# Editing a minibinder against a bacterial transposase

The target is a bacterial transposase IS116/IS110/IS902 C-terminal domain-containing protein: MESPIWKEREELLTSVPGAGKKTAQALIAELPELGEANREEIAKLVGLAPLNRDSGTYRGKRTTWGGRTAVRSSLYMAALSATRFNDKISAFYHRLMDRGKAQKVALVAAMRKLLVMLNTMVKNGTKWNPDLHTSSS

The starting design is a 68-residue minibinder: MSEEEFKKEFKELFYEAVREAGITNKEVIRKAYDLMYSNAFSIDEFKKKRDEIREIFIEFLEYLDEQQ

The site is mostly helical, with a hydrophobic patch formed by the target's Tyr76, Met77, Leu80 and Phe85. The binder covers it chiefly with helix 3 and a loop, while helix 2 reaches the target's Gly18, Lys22 and Thr23.

All structures and binding outcomes here are computed, not measured. Each candidate edits the parent sequence, meaning the best binder so far.

## Asp34→Ala + Lys49→Gln + Glu52→Val + Phe60→Trp

Q: Would these edits be a step backward for this binder?

A: Yes, predicted binding worsens greatly, so the parent sequence stays. Binder Phe60, in helix 3, nestles among target Ser73, Tyr76, Met77 and Leu80. Tryptophan may be too bulky there, but the candidate cannot be placed reliably, and the other edits also alter contacting residues.

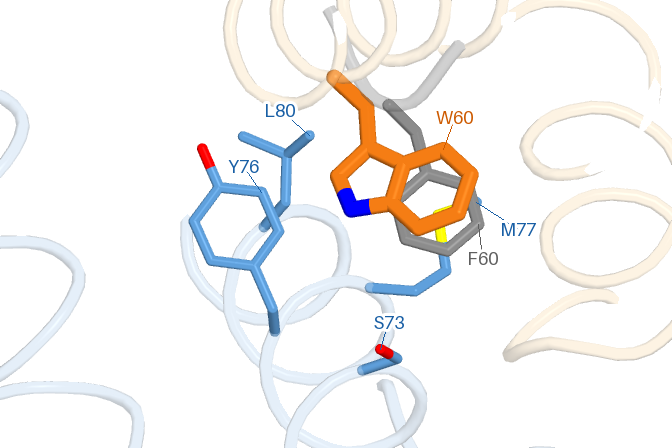
Phe60→Trp, with the old side chain gray, the new one orange, and target Ser73, Tyr76, Met77 and Leu80 blue. These views use one predicted model apiece and draw its polar contacts as dashes; the text goes by what most predictions agree on, which may be fewer bonds.

## Asp34→His + Leu35→Asn + Phe60→Pro + Tyr63→Phe

Q: If only these edits were made, would binding remain the same?

A: No, it is predicted to fall sharply, and the edits are dropped. No dependable bound arrangement emerges. Proline removes binder Phe60's ring and may disrupt helix 3, although its effect cannot be separated from the others.

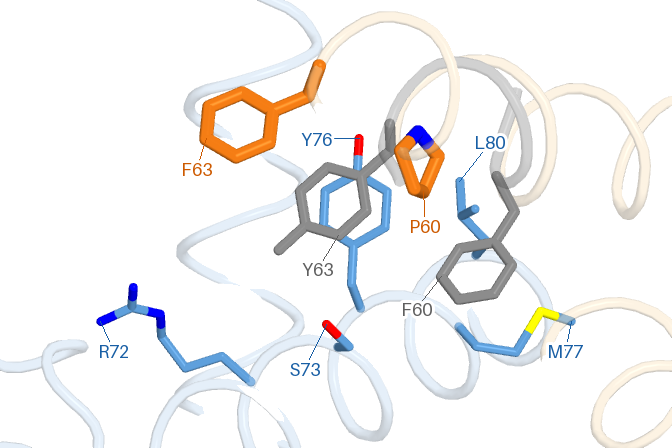
Phe60→Pro + Tyr63→Phe laid onto the parent's pose, near target Ser73, Tyr76, Met77 and Leu80.

## Glu45→Phe + Phe60→Ile

Q: Would this be a stronger or a weaker candidate?

A: Weaker, by prediction, so it is set aside. Binder Glu45 has no steady contact to lose, which casts suspicion on position 60: branched isoleucine may fill the ring's space poorly. The candidate's placement is too uncertain to confirm that.

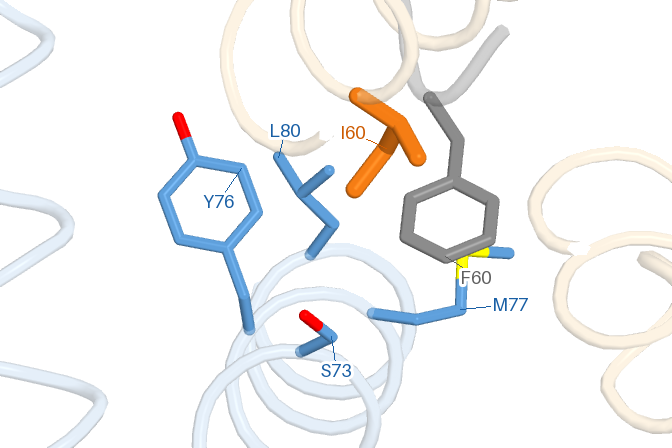
Phe60→Ile beside target Ser73, Tyr76, Met77 and Leu80.

## Leu35→Ala + Glu45→Tyr

Q: Would this pair set the binder back?

A: Yes, modelled binding worsens, and neither edit is kept. Binder Leu35, in helix 2, only grazes target Ser73, Ser74 and Met77. It might also support the binder's fold, but without a trustworthy complex the cause remains open.

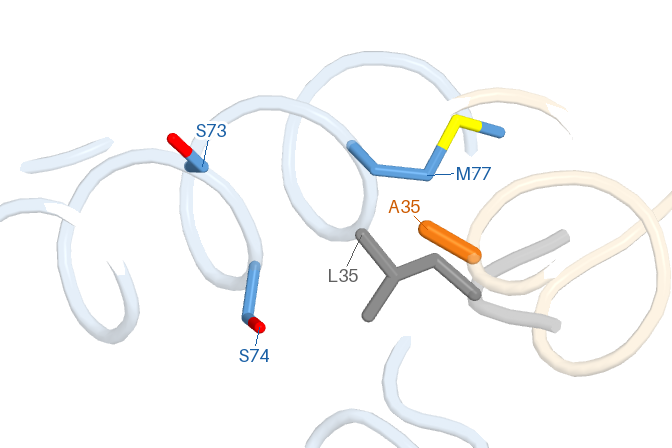
Leu35→Ala near target Ser73, Ser74 and Met77.

## Asp34→Asn + Phe41→Tyr + Phe60→Leu + Leu64→Phe

Q: With only these differences from the parent sequence, would binding hold steady?

A: No, it is expected to decrease, so the starting design remains the parent sequence. Leucine keeps binder position 60 hydrophobic but lacks a flat aromatic face. That may matter, though several edits and an unresolved binding mode prevent assigning blame.

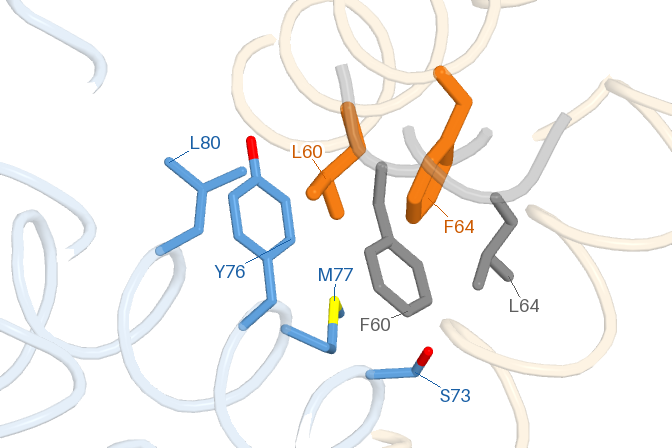
Phe60→Leu + Leu64→Phe with target Ser73, Tyr76, Met77 and Leu80.

## Phe41→Tyr + Glu45→Leu + Lys47→Glu + Tyr63→Phe

Q: Would this candidate bind more strongly or more weakly?

A: More strongly, the prediction suggests, and it becomes the parent sequence. In the binder's loop, Tyr41 gives up target Met77, keeps Phe85 and gains a hydrogen bond to Ser81. In helix 3, Leu45 now meets target Phe85, Phe63 touches Ser73 as well as Tyr76, and Glu47 makes no lasting contact. The new hydrogen bond and hydrophobic cover plausibly help, but no edit is tested alone.

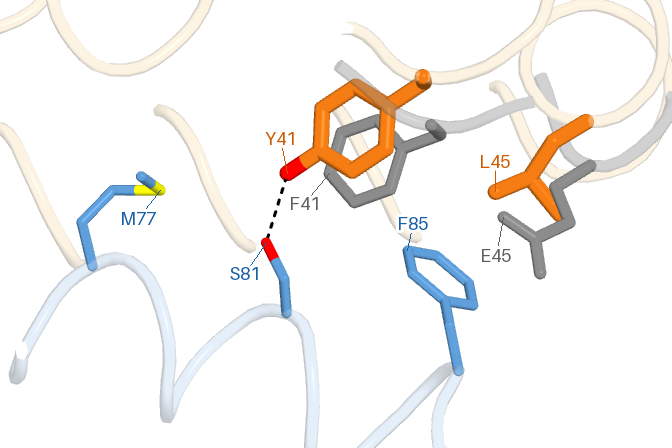
Phe41→Tyr + Glu45→Leu with target Met77, Ser81 and Phe85.

## Asn39→Thr + Ile56→Gln

Q: Would these edits be a step backward?

A: Yes, predicted binding deteriorates badly, and both are discarded. In the parent sequence, Asn39 hydrogen-bonds to target Thr23 and the backbone of Gly18 and Gly20, while Ile56 rests against target Leu80, Arg84 and Phe85. Threonine may be too short and glutamine too polar, though no reliable complex shows this.

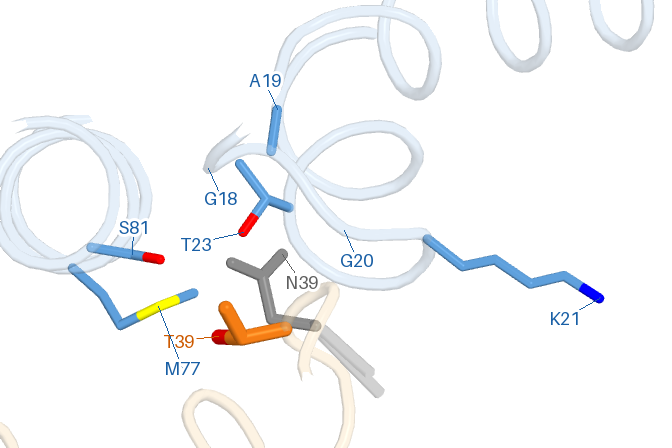
Asn39→Thr near target Gly18, Gly20, Thr23 and Met77.

## Asn39→Arg + Leu45→Met

Q: If this pair were the only change, would binding remain the same?

A: No, computed binding decreases, so the parent sequence stands. Binder Met45 still meets target Phe85, but Arg39 loses asparagine's hydrogen bonds and finds no steady partner. The likelier problem is a long, charged side chain where a compact amide fits.

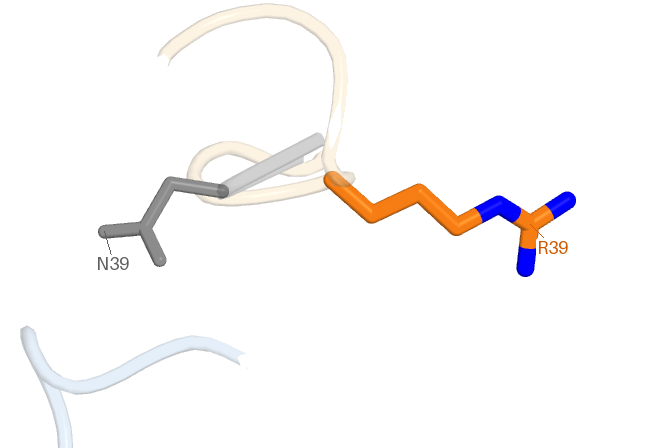
Asn39→Arg, with the old binder laid onto the new pose and no target residue close enough to draw.

## Ser38→Asp + Glu66→Asp

Q: Would this make a stronger or a weaker candidate?

A: Neither; it seems about equivalent in prediction and is not adopted. Binder Asp38, in helix 2, touches target Lys21 as well as Lys22, but forms no salt bridge. The shorter Asp66 loses a faint contact with target Lys104. These changes may cancel, or both may matter little.

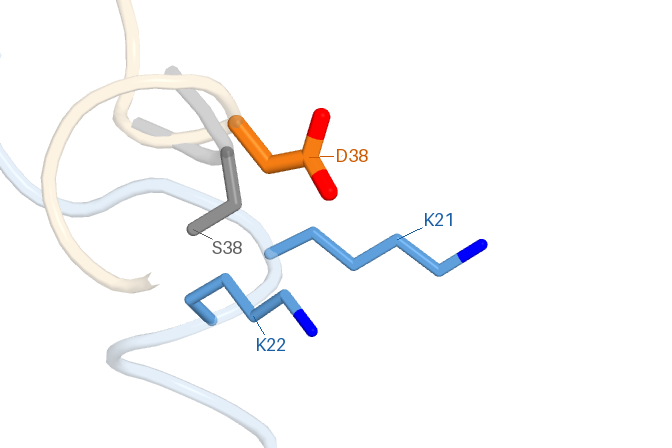
Ser38→Asp beside target Lys21 and Lys22.

## Phe60→Tyr

Q: Would adding this hydroxyl be a step backward?

A: Yes, predicted binding worsens, and the parent sequence is unchanged. Binder Tyr60 keeps the ring's neighbours and adds a hydrogen bond to the backbone of target Ser73, so the contacts do not explain the loss. Perhaps taking the hydroxyl out of water costs more than the bond repays in this setting.

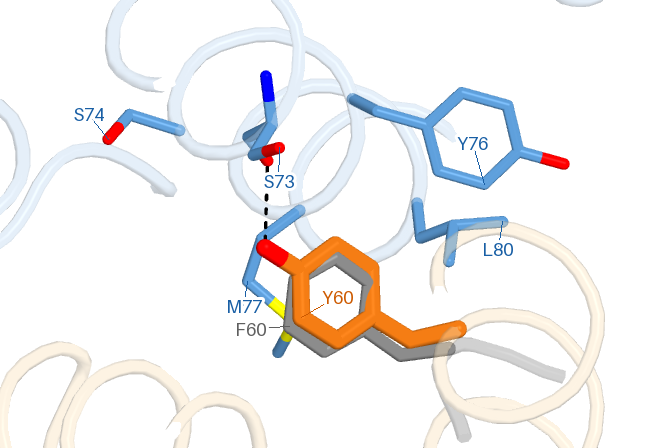
Phe60→Tyr among target Ser73, Tyr76, Met77 and Leu80.

## Ser38→Lys + Leu64→Ile

Q: With nothing else altered, would binding stay the same?

A: No, it is expected to decrease, and the pair is dropped. Binder Lys38 brings a positive charge close to target Lys22, making repulsion a reasonable explanation. Binder position 64 merely brushes target Ser73 with either side chain.

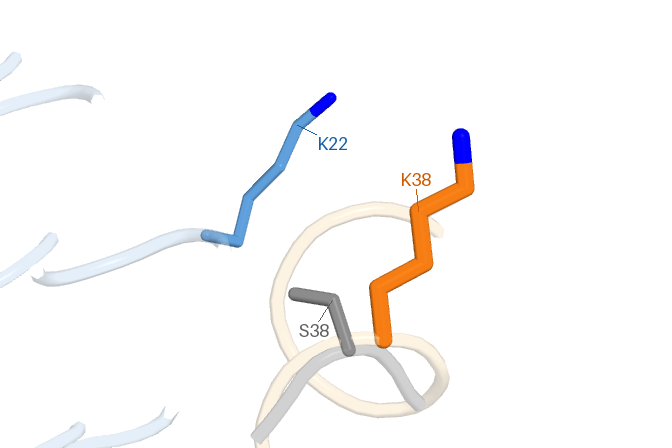
Ser38→Lys beside target Lys22.

## Asn39→Gln + Ala40→Gly

Q: Would this candidate be stronger or weaker?

A: Stronger, as modelled, and both edits carry forward. Binder Gln39 keeps the hydrogen bond to target Gly18's backbone, trading those to Gly20 and Thr23 for one to Ser81. The longer amide appears to bridge the target's loop and helix. Gly40 has no steady target contact but may help the binder's loop adjust.

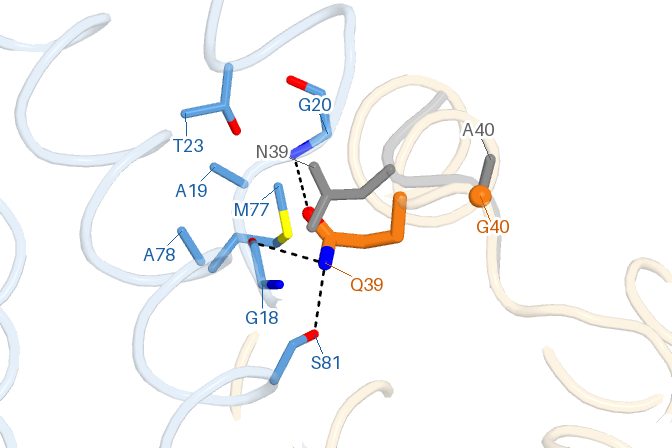
Asn39→Gln + Ala40→Gly near target Gly18, Thr23, Met77 and Ser81.

## Glu27→Asn + Phe60→Tyr

Q: Would this pair be a step backward?

A: No, a predicted step forward, giving a new parent sequence. Binder Tyr60 again hydrogen-bonds to target Ser73's backbone, while position 27 in helix 2 stays off the interface. Tyrosine alone fares worse in the earlier candidate, so Asn27 or the newer Gln39 and Gly40 may make the difference. The contacts cannot tell us which.

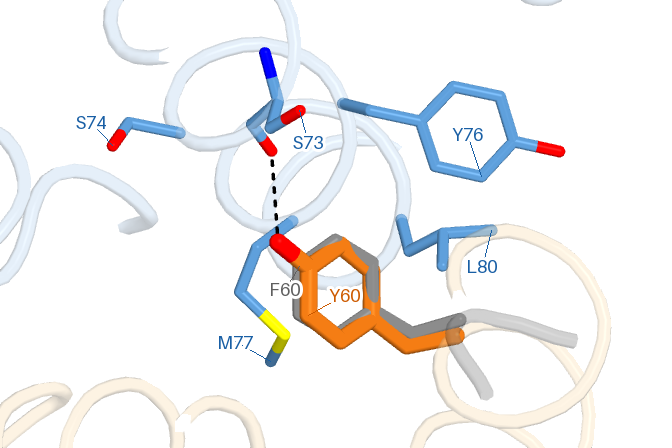
Phe60→Tyr with target Ser73, Ser74, Tyr76, Met77 and Leu80.

## Lys31→Glu + Asp65→Tyr

Q: If these were the only differences, would binding remain the same?

A: No, computed binding increases, and both join the parent sequence. Neither position steadily touches the target before or after, and binder Tyr60 loses its hydrogen bond to target Ser73. The contacts leave the gain unexplained; altered charge distribution or helix stability might contribute.

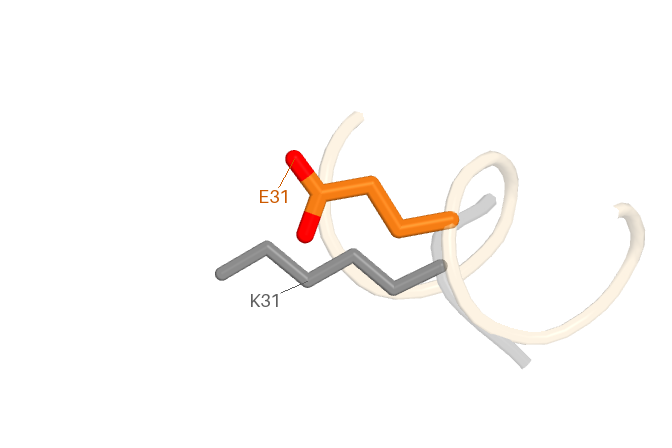
Lys31→Glu, with no target residue near enough to draw.

## Met36→Ala

Q: Would this edit give a stronger or a weaker candidate?

A: Stronger, the prediction says, and it is kept. Binder Met36, in helix 2, presses against target Met77, whereas alanine scarcely reaches it. Binder Ile56 also loses contact with Met77. This lone edit earns the credit, perhaps because less bulk lets the surrounding interface settle.

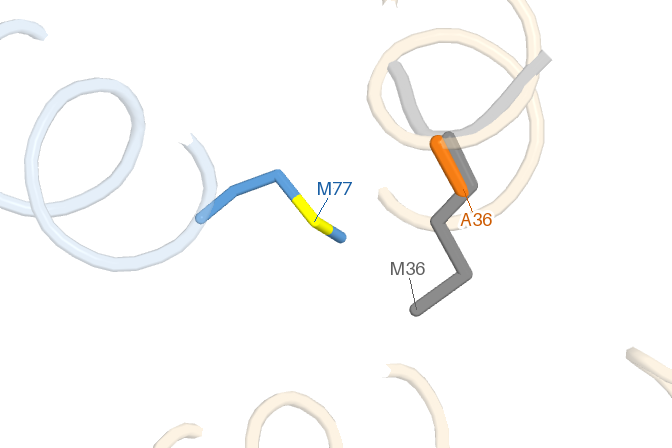
Met36→Ala beside target Met77.

## Tyr41→His + Phe63→Leu

Q: Would these edits set the binder back?

A: Yes, predicted binding drops steeply, and both are rejected. In the parent sequence, Tyr41 engages target Ser81 and Phe85, while Phe63 lies against target Ser73 and Tyr76. Smaller side chains may weaken both ends of the patch, but the candidate has no credible placement to inspect.

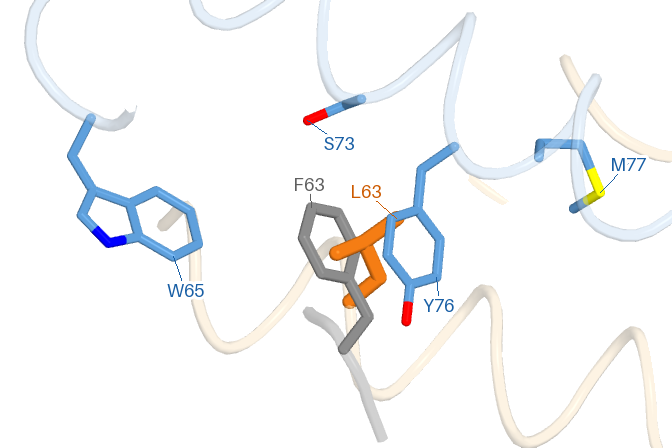
Phe63→Leu laid onto the parent's pose, near target Trp65, Ser73, Tyr76 and Met77.

## What does this target want?

The best design is the candidate that introduces Met36→Ala, predicted to bind far better than the start, with a confidently modelled interface: MSEEEFKKEFKELFYEAVREAGITNKNVIREAYDLAYSQGYSIDLFEKKRDEIREIFIEYLEFLYEQQ

It carries Glu27→Asn + Lys31→Glu + Met36→Ala + Asn39→Gln + Ala40→Gly + Phe41→Tyr + Glu45→Leu + Lys47→Glu + Phe60→Tyr + Tyr63→Phe + Asp65→Tyr.

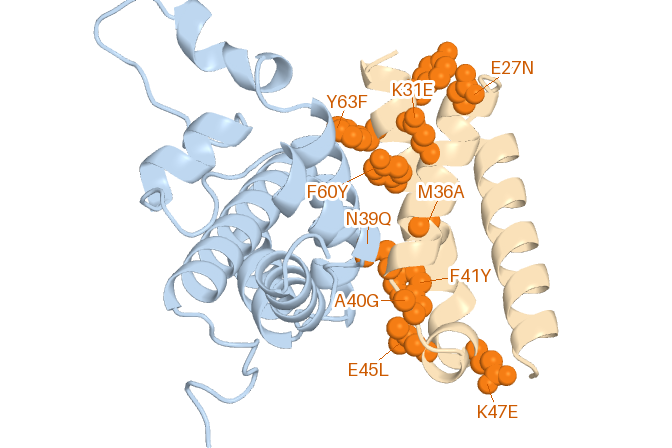
The final complex, with the target pale blue, the binder pale orange and side chains that differ from the start as orange spheres.

The predictions favor hydrophobic cover for the target's helical patch. Binder Leu35 meets target Met77, binder Leu45, Ile53 and Ile56 gather around target Phe85, and aromatic rings at binder positions 60 and 63 lie against target Tyr76. Position 60 also covers target Met77 and Leu80, and takes phenylalanine or, in a suitable background, tyrosine. More bulk is not always useful: at binder position 36, alanine outperforms methionine.

Around that patch, the predictions favor polar groups with suitable reach. An amide at binder position 39 bonds to target Gly18's backbone, and both Gln39 and Tyr41 bond to target Ser81. Binder Ser38 bonds to the backbone of target Lys21 and Lys22. Acidic side chains complete the rim, with salt bridges from binder Glu55 and Glu59 to target Arg84, and from binder Glu66 to target Lys104.

The predictions disfavor binders with lysine at 38, threonine or arginine at 39, histidine at 41, glutamine at 56, tryptophan or the tested nonaromatic residues at 60, leucine at 63, or alanine or asparagine at 35. Each appears alongside other edits, so these are cautions rather than isolated effects.